The target is an OmpA family protein from Litorimonas: MRHVLTATAALSLALGLSACATMKDKMGMDGTEACAAQTYAVFFDTGSADFDESASGVLDNIATAYQGCDLAQLEILGYADSVGTSDANLELSDNRAEAVLNALEERNVMATRVRIVPMGDRTAPTDGESNPFERRAVVRLNSDF

Our starting minibinder is: MEEIEKIEKLTYRVGKTPNGEYYYRYMISYKTKNATVRFMIYVPEENLTIEEIIEKYKENGIIDEEEFAKLKEAAKKLQ

Here is the predicted structure of the unmutated complex.
């Protein structure tokens, strides 16, 4: 039975395009399920793109999840609450998404395809109140775009 | 692929792999109706032109044929 699998090399090595199947199996990923869209929220201090105290742990988790996928793509949606003008909130939401991308790159997330969506305050209640839940960026791993 | 309204910018930066080799990150950023899309490639070559970067995106599977054609057309408007 000889056949072309010659990739005896397949036995082993992992580097190229090859036989990383064992590593994926150990991580509970059969290629597609582990890389399905996963969503995280990273939070910020009021009125800024400075991360709040919870953010580093979330960013670490995102980076770990990203490293487990071969063809991962990132989508980052930035948000702001309704405090301030809509134009300023659009710019703030863009800056928040950028901050997340930069922080992930510092964690060796070397994404090749990234979509950034500055939502501004368009999803915030219009009451003009500070709202910590809207001071965030949402990160979607492997979201199709 | 979302329609490209314009290429917003082309940037690069220098980085270093875990084993100490330097690389350049070449990023093309373009706007669509609702988003900014960024493609990045990490390569050792310095001083690539926008056309060379787009070719490398295609060669490395970062963009597909439709994206390749649209990026090449959009890049002509920057010149």
């Amino acid at each position: 039975m000889r056949h072309v699998l010659t990739a005896t090399a397949a036995l082993s090595l992992a580097l190229g395009l090859s036989a990383c199947a064992t590593m994926k199996d150990k991580m509970g990923m059969d290629g597609t399920e582990a890389c399905a869209a996963q969503t995280y929220a990273v939070f910020f201090d009021t009125g800024s793109a400075d991360f709040d105290e919870s953010a580093s742990g979330v960013l670490d988790n995102i980076a770990t999840a990203y490293q487990g996928c071969d063809l991962a793509q990132l989508e980052i949606l930035g948000y702001a609450d309704s405090v301030g003008t809509s134009d300023a909130n659009l710019e703030l939401s863009d800056n928040r998404a950028e901050a997340v991308l930069n922080a992930l790159e510092e964690r060796n997330v070397m994404a090749t395809r990234v979509r950034i969506v500055p939502m501004g305050d368009r999803t915030a209640p219009t009451d003009g109140e500070s709202n910590p839940f809207e001071r965030r960026a949402v990160v979607r791993l492997n979201s199709d775009f | 692929m979302e329609e490209i309204e314009k290429i917003e910018k082309l940037t690069y930066r220098v980085g270093k792999t875990p084993n100490g080799e330097y690389y350049y990150r070449y990023m093309i950023s373009y706007k669509t109706k609702n988003a900014t899309v960024r493609f990045m490639i990490y390569v050792p070559e310095e001083n690539l032109t926008i056309e060379e970067i787009i070719e490398k995106y295609k060669e490395n599977g970062i963009i597909d044929e439709e994206e390749f054609a649209k990026l090449k057309e959009a890049a002509k408007k920057l010149q």

Every structure and binding effect here comes from computation, and none from measurement.

We begin with Y23W and F39Q. In terms of predicted binding, the pair makes the binder inferior to the starting design. W23 still lies against the target's M110, and Q39 against its R113. Some contacts form elsewhere, but the binder's A35 leaves target R115, and its Y42 loses a hydrogen bond to the backbone of target A111. We can't tell which mutation is responsible.

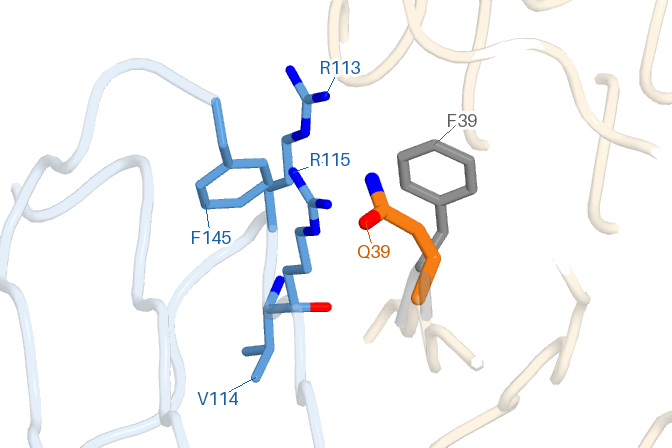
F39Q near target R113, V114, R115 and F145, with the old binder overlaid on the new pose, the old side chain gray, the new one orange and target residues blue. These views use one predicted model apiece and draw its polar contacts as dashes; the text follows the consensus of the predictions, so the two can differ.

Owing to the next pair, N34D and R38P, the complex is predicted to weaken. In the binder's third strand, P38 keeps a backbone hydrogen bond to target V114 but gives up arginine's salt bridge to target E98. Proline generally suits strands poorly, which may be the cost, although D34, in a loop that only grazes the target, could contribute.

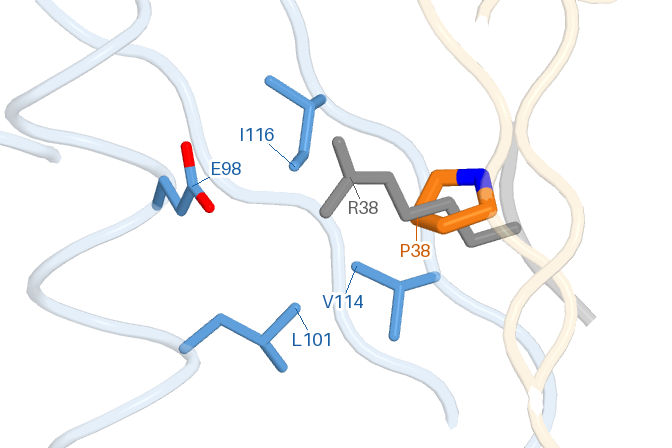
R38P beside target E98, L101, V114 and I116.

From what the model says, Y30F likely enhances binding. It removes a hydroxyl from the binder's second strand, yet neither ring makes steady contact with the target, so the contacts don't explain the gain. We carry F30 forward.

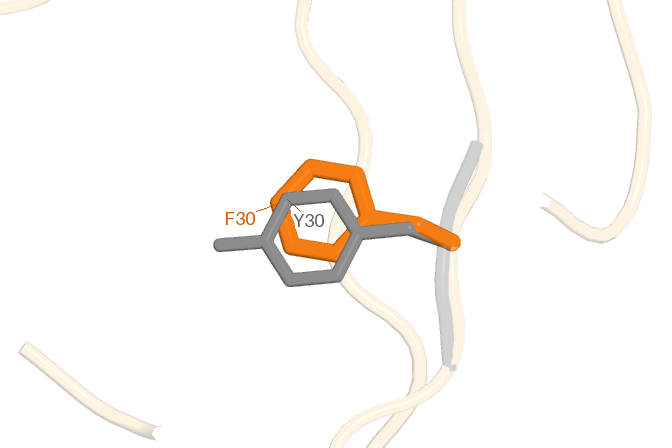
Y30F in overlay, with no target residue close enough to draw.

Basically, A35D with T36V pushes predicted binding far downward. The binder shifts: D35 abandons target R115, E2 loses its salt bridge to that same arginine, and V36 touches target P118 instead of pairing with the backbone of target I116. Perhaps a charged side chain doesn't fit where the small alanine sat.

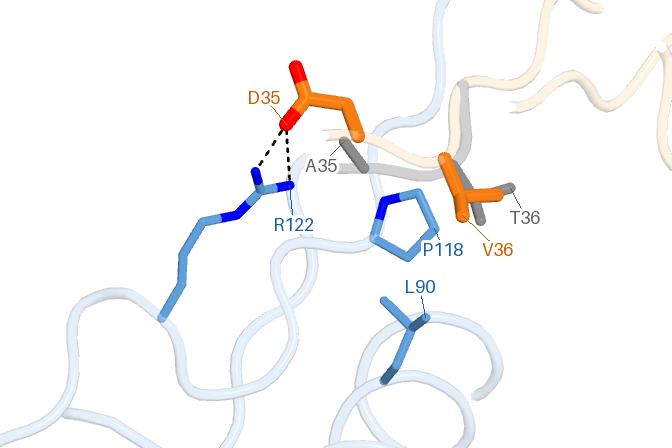
A35D and T36V in overlay, with target L90, P118 and R122.

The predicted affinity conferred by F39Y trails that of the best design so far. The ring still rests on target R113, but the salt bridge from binder R13 to target E105 goes, as does the bond from binder Y42 to target A111. The added hydroxyl may subtly disturb how the third strand sits.

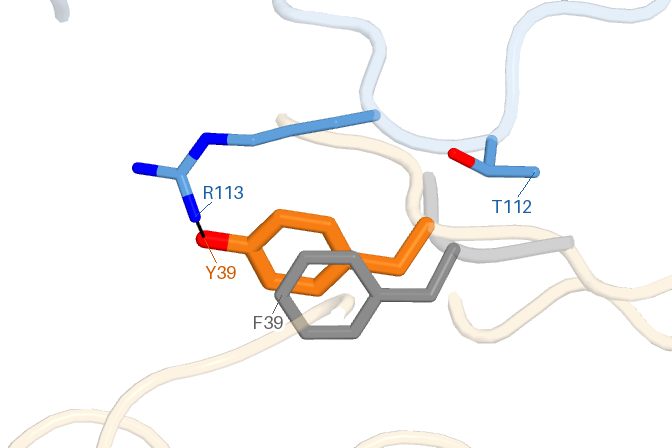
F39Y beside target T112 and R113.

Against the best design so far, T36F with M40H likely loses on binding, and heavily. The binder's T36 and M40 pair with the target's backbone at I116 and T112, respectively. The mutant can't be placed on the target reliably, so we have no new contacts to interpret.

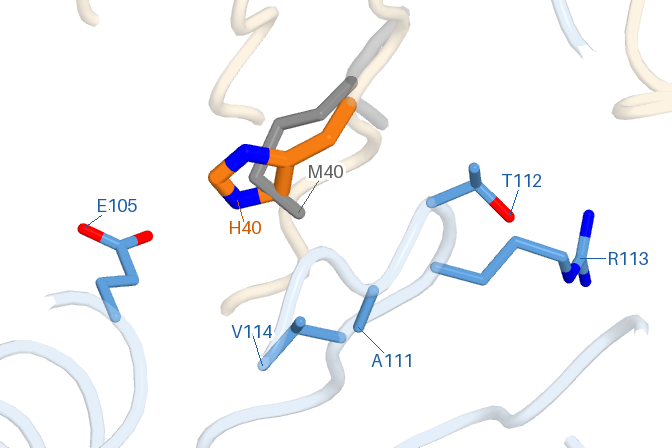
M40H, with the mutant laid onto the earlier pose, near target E105 and A111 to V114.

In terms of modelled binding, M40I with I41Q makes the binder inferior to the best design so far. I40 keeps its backbone bond and packing with target T112, but loses methionine's reach to target V114. Binder position 41 has no lasting target contact before or after, so any effect of glutamine may come through the binder's own fold.

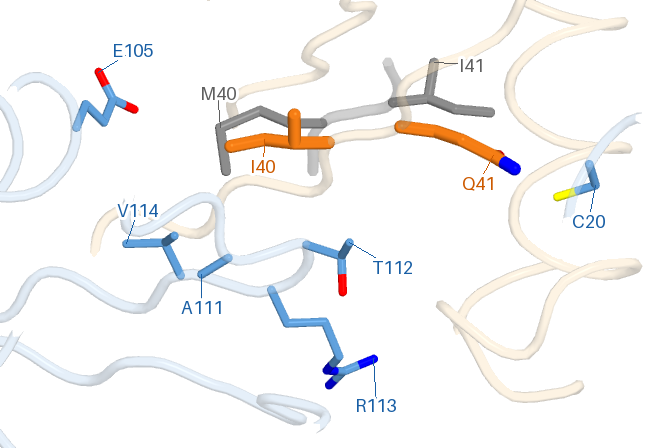
M40I and I41Q, with target C20, E105, T112 and V114 among the neighbors.

Owing to A35I and I62K, the predicted complex weakens sharply. K62 keeps isoleucine's contacts and adds a hydrogen bond to target T112. But the pose moves, I35 meets target V117 in place of R115, and the binder's E2 and R13 both lose their salt bridges. Extra bulk at position 35 is a plausible cause, though it isn't isolated here.

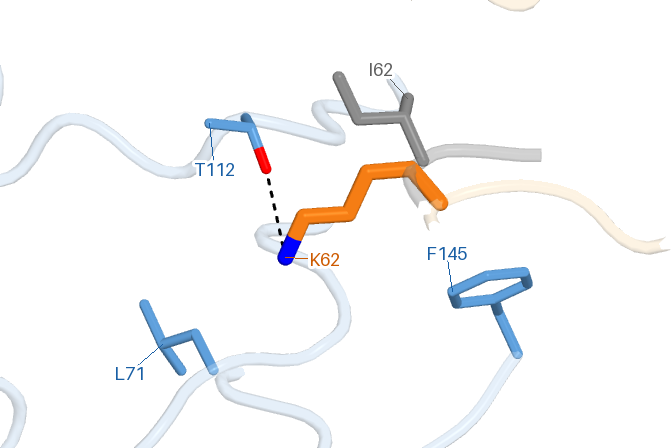
I62K in overlay, near target L71, T112 and F145.

From what the model says, A35E alone likely diminishes binding a great deal. The glutamate forms a salt bridge with target R122, whereas alanine lay against target R115. The binder is displaced, E2 loses its bridge, and T36 and R38 lose their backbone bonds to target I116 and V114. New charge pairs seem a poor trade for that strand pairing.

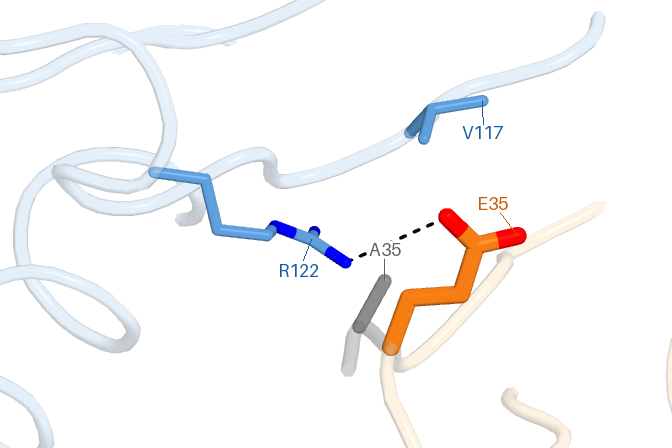
A35E in overlay, with target V117 and R122.

Basically, N19S with I62G sends expected binding steeply downward. Binder position 19 has no steady target contact either way. I62, however, leans on target T112 and bonds through its backbone to target R113, while G62 merely brushes R113 in an altered pose. Glycine removes the side chain and probably loosens this loop too.

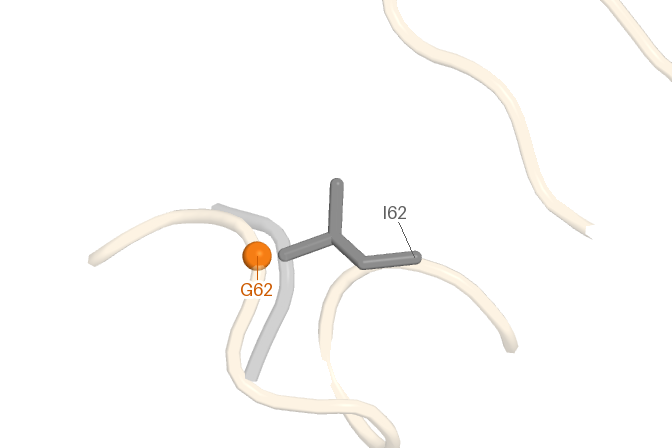
I62G in overlay, with no target residue within drawing range.

The computed affinity with F30Y and K72I trails far behind that of the best design so far. Neither position holds on to the target, yet the binder's E2 and R13 lose their salt bridges, and its M40 stops packing against target T112. Undoing Y30F presumably contributes, but the contacts don't show how these distant effects arise.

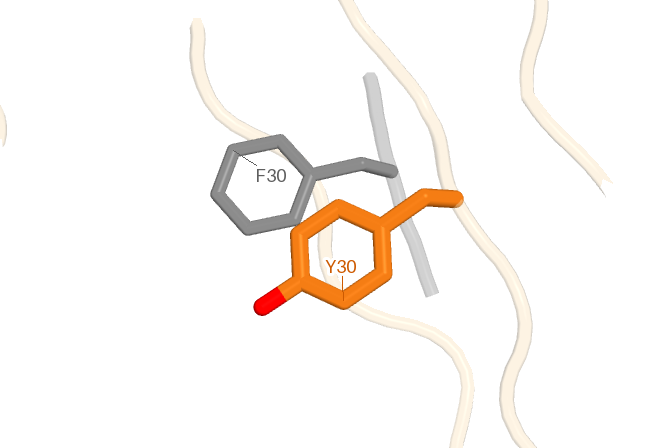
F30Y, with no target residue near enough to appear.

Against the best design so far, Y23M with F39L likely loses on binding. The binder's new methionine drops tyrosine's contact with target M110, while L39 stays on target R113. The pose changes, and binder R13, M40 and Y42 each lose an interaction. One or both aromatic rings may help seat the sheet.

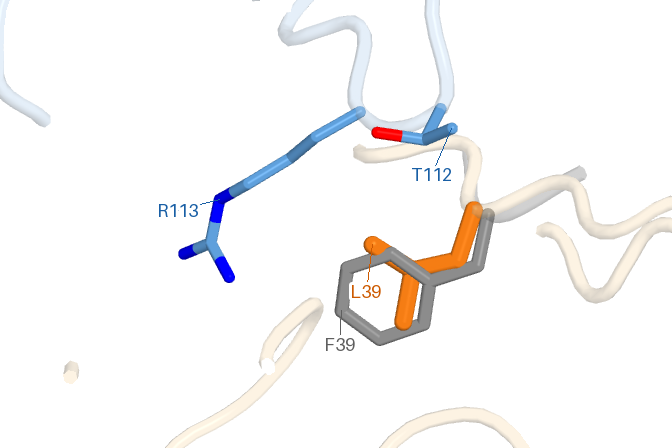
F39L next to target T112 and R113.

In terms of predicted binding, T36I with I41V leaves the binder about on par with the best design so far. I36 preserves the backbone bond to target I116 and adds packing there, while position 41 still has no steady partner. This suggests that the backbone matters more at position 36 than threonine's hydroxyl. We keep neither mutation.

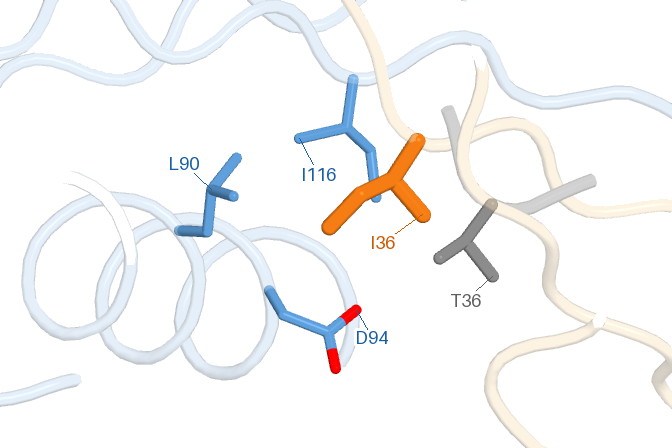
T36I near target L90, D94 and I116.

Owing to Y42R, the complex is expected to weaken. The arginine still lies against target M110, but its hydrogen bond goes to that residue's backbone instead of A111's. Meanwhile binder Y23 and M40 lose packing on target M110 and T112, respectively. An aromatic ring probably suits this greasy patch better than a flexible, charged chain.

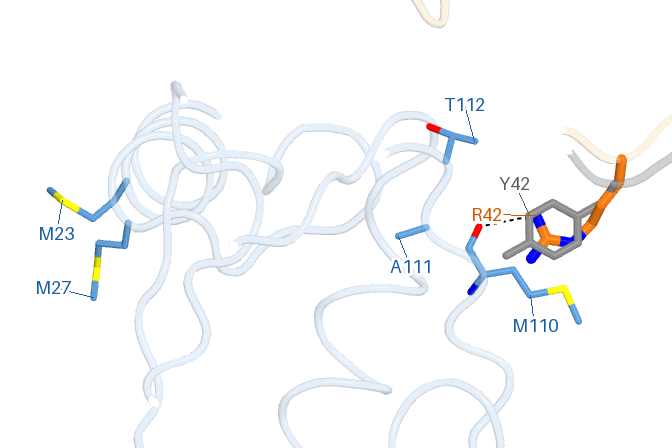
Y42R among target M23, M27, M110, A111 and T112.

From what the model says, R38I with M40S likely enhances binding. Both positions retain their backbone bonds, to target V114 and T112, but their side-chain packing disappears, along with the salt bridges from binder R38 to target E98 and from binder R13 to target E105. Those losses don't explain a gain. Isoleucine's preference for strands might help, but we can't separate the two mutations, and both go forward.

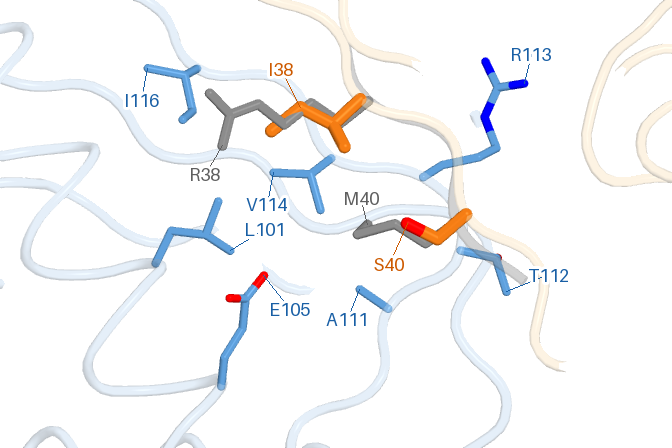
R38I and M40S facing target L101, E105, T112, V114 and I116.

Basically, P18R moves predicted binding almost nowhere. The loop proline only skims target K26, and arginine finds no lasting partner. The pose shifts and binder Y42 loses its bond to target A111, apparently at little cost. We stay with proline.

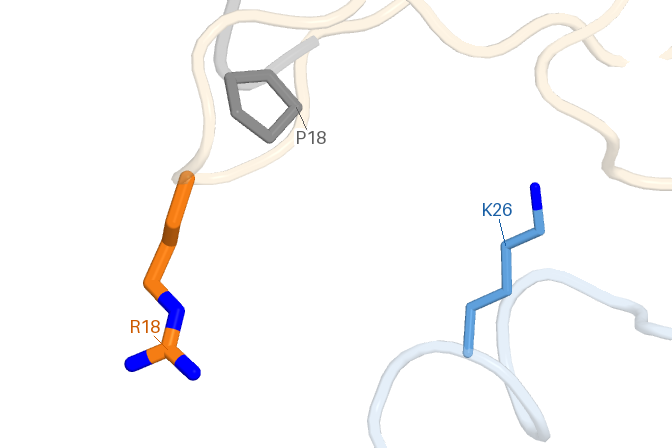
P18R and the target's K26.

Now A35E returns, this time on the design carrying I38 and S40, and its predicted affinity trails that of the best design so far. Here E35 turns alanine's packing on target R115 into a salt bridge, but binder E2 loses its own bridge to that arginine. The two glutamates may be competing for one partner.

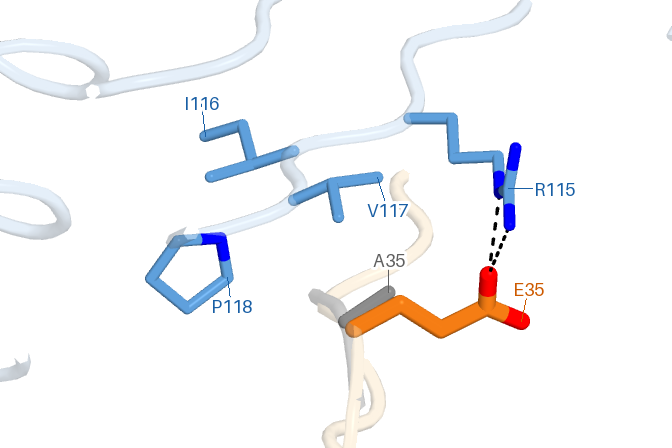
A35E alongside target R115, I116, V117 and P118.

Against the best design so far, I38W likely loses on binding. The backbone bond to target V114 survives, but the large ring gains no steady packing and the binder repositions. Tryptophan may simply be awkward to accommodate beside the paired strands.

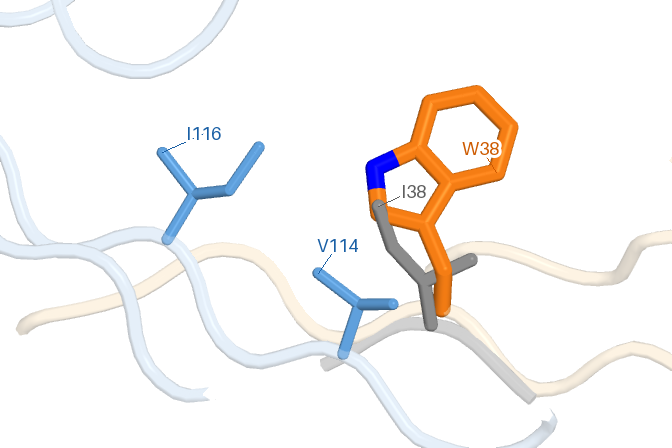
I38W in overlay, with target V114 and I116.

In terms of predicted binding, V37L with I62V makes the binder superior to the best design so far. Where V37 only grazed the target, the longer leucine settles against its R115, and V62 preserves isoleucine's contacts with target T112 and R113. Binder Y42 trades its bond to target A111 for packing on target M23. Leucine's reach is a tempting explanation, but the mutations come together, and we keep both.

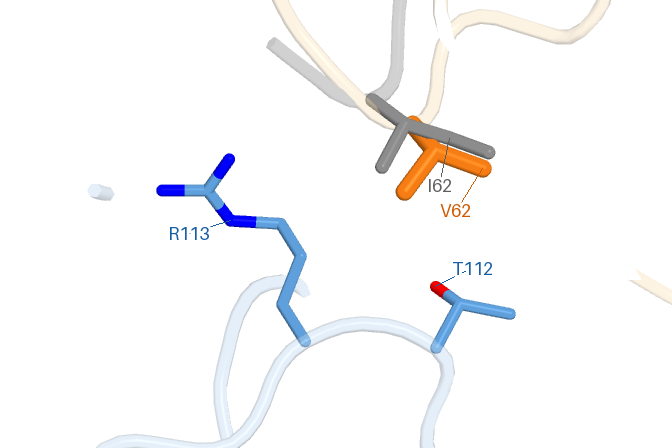
I62V beside target T112 and R113.

The best design overall therefore carries Y30F, V37L, R38I, M40S and I62V. It has a confidently modelled interface and is predicted to bind far better than the start. Here is its sequence: MEEIEKIEKLTYRVGKTPNGEYYYRYMISFKTKNATLIFSIYVPEENLTIEEIIEKYKENGVIDEEEFAKLKEAAKKLQ

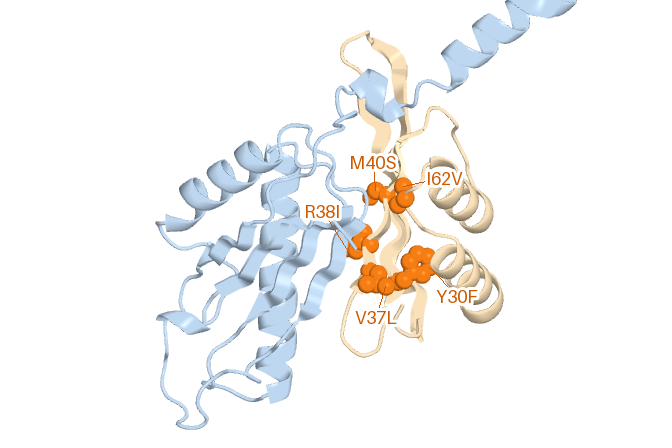
The whole final complex, with the target pale blue, the binder pale orange and side chains that differ from the start as orange spheres.

So what does this target want? The predictions favor a binder strand paired backbone to backbone with it, with binder positions 36, 38 and 40 meeting target I116, V114 and T112. Threonine or isoleucine serves at 36, and isoleucine at 38 does well together with serine at 40. Tryptophan at 38 is disfavored, and probably proline too.

Around that pairing, the favored design gives two target arginines both packing and an acidic partner. Target R115 gets the binder's small A35, its L37 and E2. Target R113 gets the binder's F39, preferred over tyrosine, along with E67 and the backbone of position 62, where a branched hydrophobic side chain covers target T112. The binder's aromatic Y23 and Y42 lie on the target's methionines, while its E21 and R25 pair with target K26 and E105.

The predictions argue against larger or acidic residues at binder position 35, arginine at 42 and, less directly, glycine at 62. They also favor phenylalanine at 30, away from the interface. Throughout, preserving the strand pairing and the packing beside it looks more useful than adding salt bridges.